Tuning an antibody against the HigA antidote protein

The target, a bacterial HigA family addiction module antidote protein: MERRPVHPGSVFLEDVMKPLNLSVTDAARMLGVSRKTLSEFVNEKASLSPEMALRISKATNTSAESWLNMQLKLTIWNARQHEPDNVIPFPLAV

The starting antibody Fv: VH: QVQLQQSGAELMKPGASVKISCKATGYSKKYYYFEWVKQRPGHGLEWIGEILTFDGITNYNEKFKGKATFTADTSSNTAYMQLSSLTSEDSAVYYCARGPFFLGLSDAYWGQGTSVTVSS VL: DIKMTQSPSSMYASLGERVTITCKASQDVYGWLSWFQQKPGKSPKTLIYRASNLADGVPSRFSGSGSGQDYSLTISSLEYEDMGIYYCLQNYGRKYTFGSGTKLEIK

The site includes the target's helical residues Val11, Glu14, Asp15, Val16, Pro19 and Leu20, and a stretch from Thr60 to Lys73, where Asn61 to Ser63 form a loop. Antibody residues are marked VH or VL and numbered sequentially along each chain; unmarked residues are the target's. All structures and outcomes here are computed, not measured. Each variant is compared with the template, the best design so far.

True or false: VH p.Tyr31Arg weakens binding. True, predicted binding is weaker. In CDR-H1, the tyrosine rests against Val6 and Met70. Arginine instead meets Val11 and forms a salt bridge with Asp15, which apparently cannot make up for the lost nonpolar contacts.

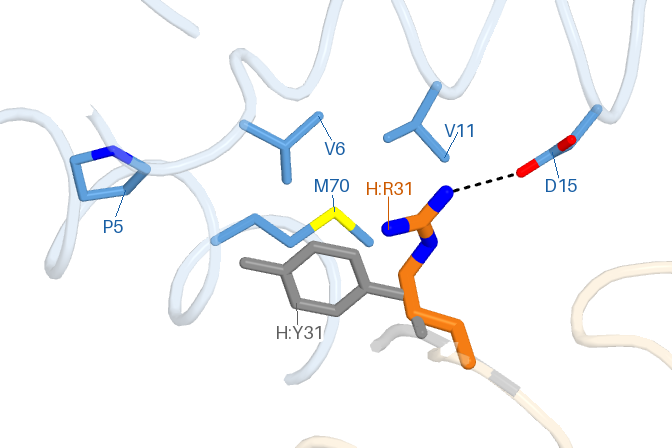
VH p.Tyr31Arg near Val6, Val11, Asp15 and Met70, with the old side chain gray, the new one orange and target residues blue. Dashes in these pictures mark polar contacts in a single prediction; the description keeps to bonds found in a majority of the models.

Good or bad for binding: VH p.Asp55Asn with VH p.Leu103Asn? Very bad, by prediction. In the template, VH Asp55 (CDR-H2) hydrogen-bonds to Ser66 and Asn69, and VH Leu103 (CDR-H3) lies against Pro19. The variant has no reliable placement, and the pairing hides each mutation's share.

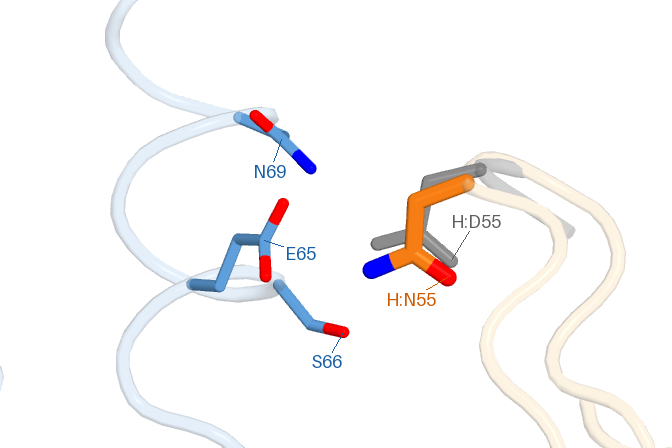
VH p.Asp55Asn, overlaid on the template's pose, near Glu65, Ser66 and Asn69.

If VL p.Arg94Tyr were made, would binding suffer? Yes, predicted binding falls sharply. This CDR-L3 arginine only grazes Asn61 and Thr62, yet with tyrosine the antibody's position becomes uncertain. Such light contacts do not explain so large a loss.

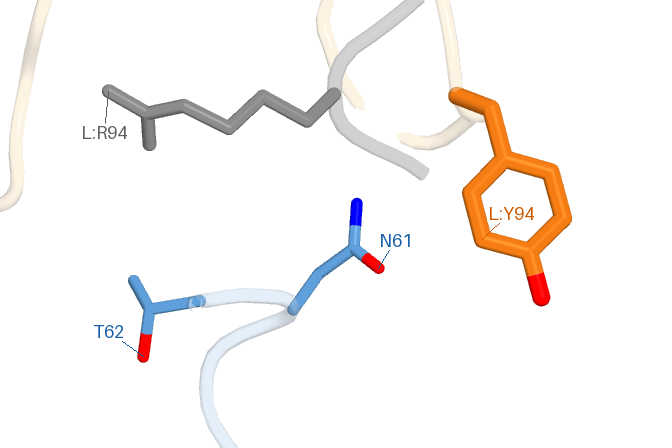
VL p.Arg94Tyr, overlaid on the template's pose, near Asn61 and Thr62.

How does the variant with VH p.Lys29His and VH p.Tyr31Met bind compared with the template? About as well, in the prediction, so the template stays. In CDR-H1, histidine gives up the lysine's salt bridge to Asp15 and finds no lasting partner. Methionine keeps Met70 and trades Val6 for Val11, suggesting that a nonpolar chain can stand in for the ring.

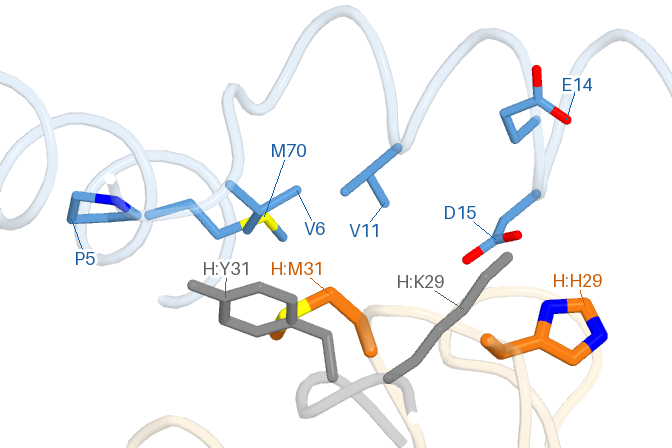
VH p.Lys29His and VH p.Tyr31Met near Val6, Val11, Asp15 and Met70.

Claim: the template and a variant with VH p.Leu52Asn and VH p.Phe54Thr bind about equally. True or false? False; the variant is predicted to bind worse. In CDR-H2, the leucine brushes Ser66, while the phenylalanine covers Asn69, Met70 and Lys73. The polar replacements yield no dependable pose. Losing the ring's broad surface is a plausible cause, but neither mutation is tested alone.

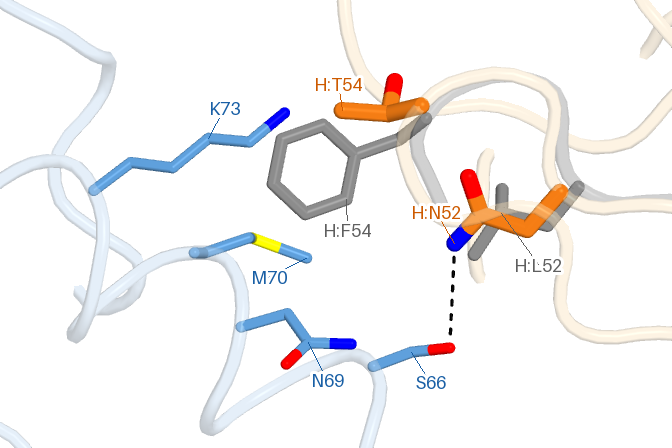
VH p.Leu52Asn and VH p.Phe54Thr near Ser66, Asn69, Met70 and Lys73.

True or false: VL p.Tyr49Ala makes a weaker binder. False, predicted binding strengthens, and this becomes the template. The framework tyrosine hardly reaches Pro19, and alanine makes no stable contact. Elsewhere, VH Asp55 settles against Ser66 and VH Phe101 gains Val11, while VL Arg50 eases off Leu20. Removing bulk at the edge may let the heavy chain seat better.

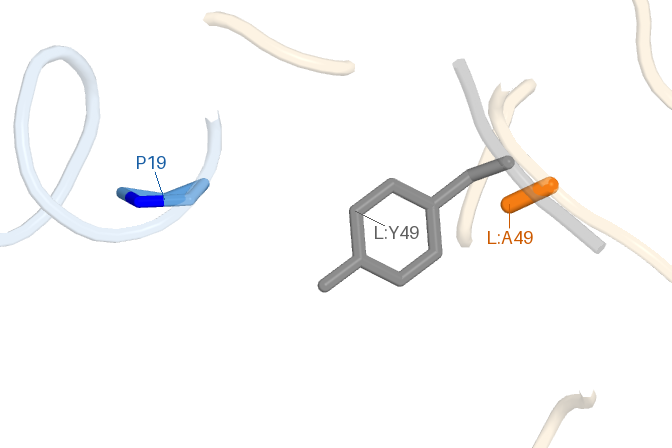
VL p.Tyr49Ala near Pro19.

Good or bad for binding: VH p.Phe54Leu with VH p.Phe102Trp? Bad, with a large predicted loss. The template's VH Phe54 spans Asn69, Met70 and Lys73, and VH Phe102, in CDR-H3, nestles against Val16, Leu20 and Thr60. The variant cannot be placed with confidence. Both replacements are hydrophobic, so size or shape may matter at one or both positions.

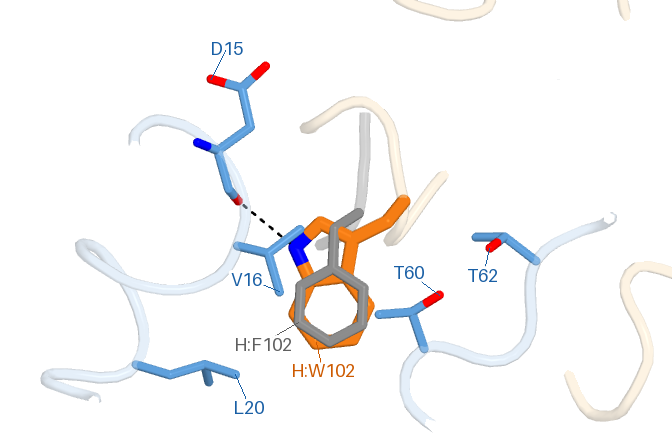
VH p.Phe102Trp near Val16, Leu20 and Thr60.

If VH p.Phe102Asn were made, would binding suffer? Yes, severely, according to the prediction, and no trustworthy pose emerges. A small polar amide is probably a poor substitute for the ring against the greasy side chains of Val16 and Leu20.

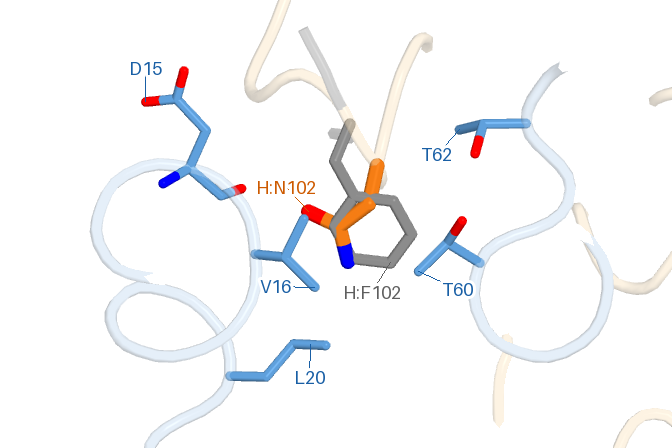
VH p.Phe102Asn near Val16, Leu20 and Thr60.

Describe how the VH p.Lys29Leu variant binds compared with the template. It is predicted to bind more weakly. Leucine cannot form the salt bridge to Asp15 and makes no consistent contact. VH Phe101 also loses Val11, and VL Arg94 loses Asn61. Since the earlier histidine variant held level without this bridge, the lost charge may be only part of the reason.

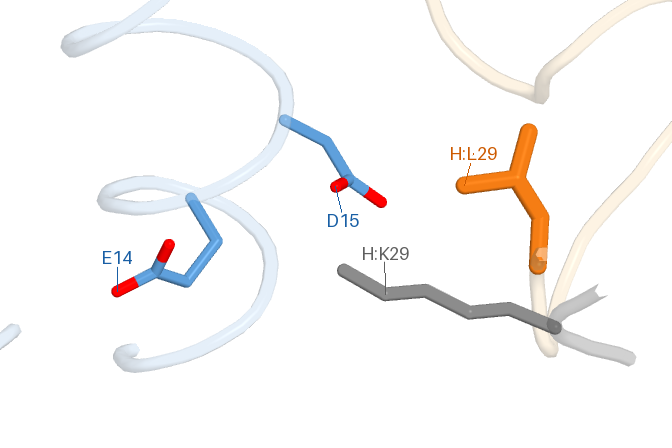
VH p.Lys29Leu near Glu14 and Asp15.

Claim: the VH p.Asp55Asn variant and the template bind about equally. True or false? False; predicted binding is far worse, and the pose is unresolved. Aspartate fits against Ser66 and Asn69 and hydrogen-bonds to both. Asparagine is similar in size but neutral, with a donor replacing one acceptor, so the carboxylate itself seems important. This mutation alone could account for the loss when it was paired earlier.

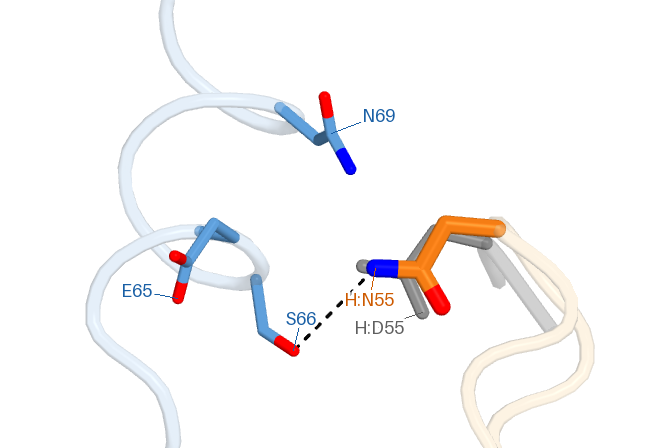
VH p.Asp55Asn near Glu65, Ser66 and Asn69.

True or false: VH p.Asp55Pro weakens binding. True, the predicted loss is large, with no credible placement. Proline's side chain cannot hydrogen-bond to Ser66 or Asn69 and may also distort the loop. Like asparagine, it lacks the carboxylate.

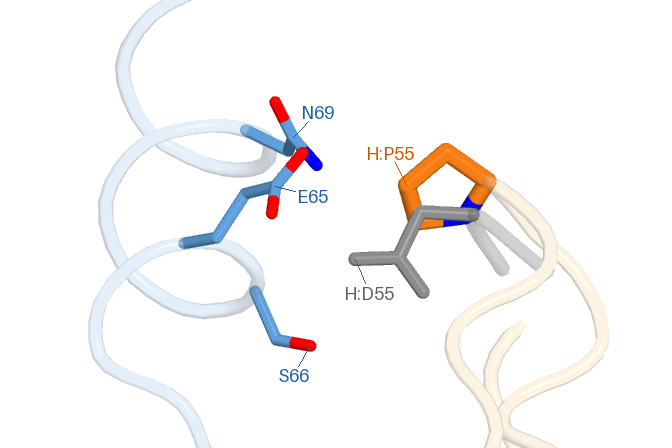
VH p.Asp55Pro, overlaid on the template's pose, near Glu65, Ser66 and Asn69.

Good or bad for binding: VH p.Ile57Leu? Bad, in the prediction. Both isomers lie against Glu65 from CDR-H2, but with leucine, VH Phe101 loses Val11 and VL Arg94 loses Asn61. Moving the side chain's branch point may subtly shift how the antibody sits.

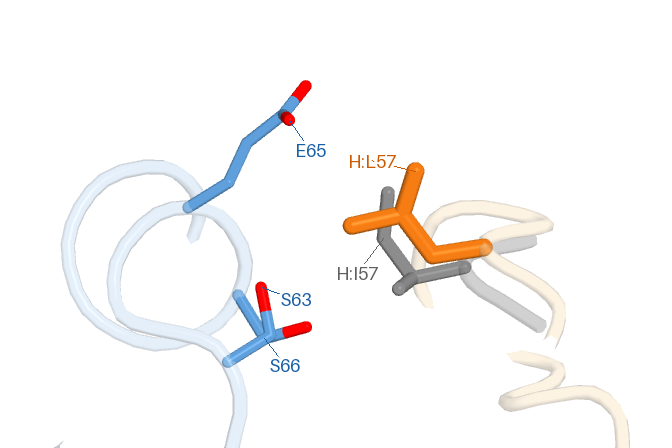
VH p.Ile57Leu near Ser63, Glu65 and Ser66.

If VH p.Tyr33Asn and VL p.Gly93Asn were made, would binding suffer? No, predicted binding improves, and both enter the template. The CDR-H1 tyrosine skims Thr62 and Ser63, whereas its replacement has no regular partner. In CDR-L3, the glycine's backbone hydrogen bond to Asn61 passes to VL Tyr92, and the new asparagine only brushes Asn61. VH Lys29 loses its salt bridge to Asp15, and VH Phe101 loses Val11. These contacts do not clearly explain the gain, and neither mutation can be credited alone.

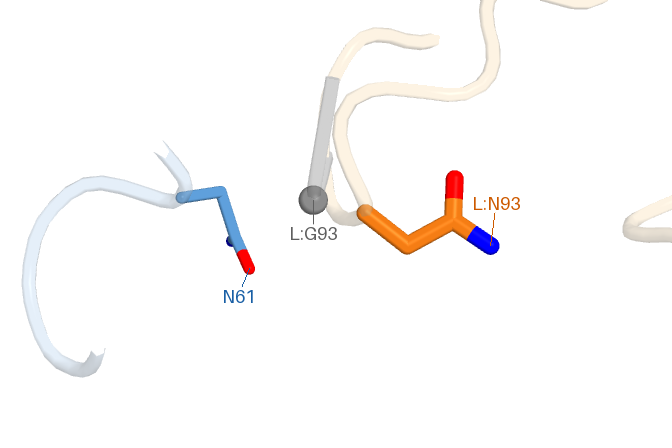
VL p.Gly93Asn near Asn61.

How does the VH p.Thr53Pro variant compare with the template? It is predicted to bind more tightly and becomes the template. Neither residue keeps contact with the target, so any explanation is indirect. Proline may stiffen CDR-H2 in a shape that presents the neighboring VH Phe54 and VH Asp55.

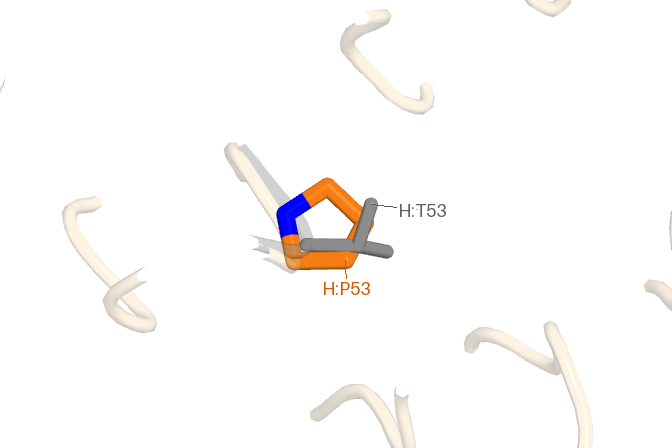
VH p.Thr53Pro, with no target residue close enough to draw.

Claim: the template and a variant with VH p.Leu52Phe and VL p.Arg50Tyr bind about equally. True or false? True, as predicted, so the template stays. Where the old residues only graze Ser66 and Leu20, the phenylalanine presses on Ser66 and Met70, and the CDR-L2 tyrosine on Leu20. However, VH Leu103 loses Pro19, so gains and losses may cancel.

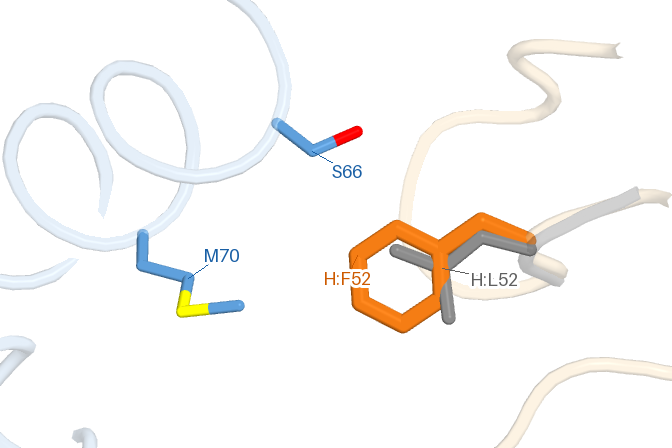
VH p.Leu52Phe near Ser66 and Met70.

The best design carries VH p.Tyr33Asn, VH p.Thr53Pro, VL p.Tyr49Ala and VL p.Gly93Asn. It has a confidently modelled interface and is predicted to bind far better than the starting antibody.

Its sequence: VH: QVQLQQSGAELMKPGASVKISCKATGYSKKYYNFEWVKQRPGHGLEWIGEILPFDGITNYNEKFKGKATFTADTSSNTAYMQLSSLTSEDSAVYYCARGPFFLGLSDAYWGQGTSVTVSS VL: DIKMTQSPSSMYASLGERVTITCKASQDVYGWLSWFQQKPGKSPKTLIARASNLADGVPSRFSGSGSGQDYSLTISSLEYEDMGIYYCLQNYNRKYTFGSGTKLEIK

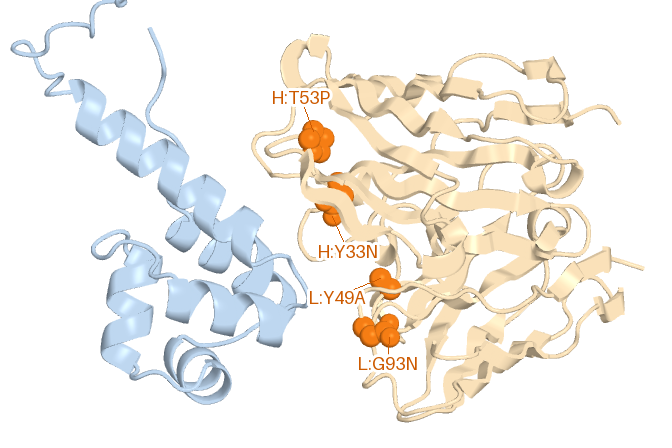
The final complex, with the target pale blue, the antibody pale orange and the changed side chains as orange spheres.

The predictions favor an aromatic core: VH Phe54 on Asn69, Met70 and Lys73, VH Phe101 on Thr62, Ser66, Trp67 and Met70, and VH Phe102 on Val16, Leu20 and Thr60. They also favor a carboxylate at VH 55 for Ser66 and Asn69, isoleucine at VH 57, and a largely nonpolar side chain at VH 31 for Val11 and Met70. Around this core, VH Lys30 now pairs with Asp15, VH Leu103 covers Pro19, VL Trp32 meets Leu20, and the VL Tyr92 backbone bonds to Asn61.

Predicted gains come from the margins, including a small residue at VL 49 and proline at VH 53. The changes to avoid are replacing VH Asp55, making VH 102 small and polar, and placing arginine at VH 31, leucine at VH 29 or VH 57, or tyrosine at VL 94.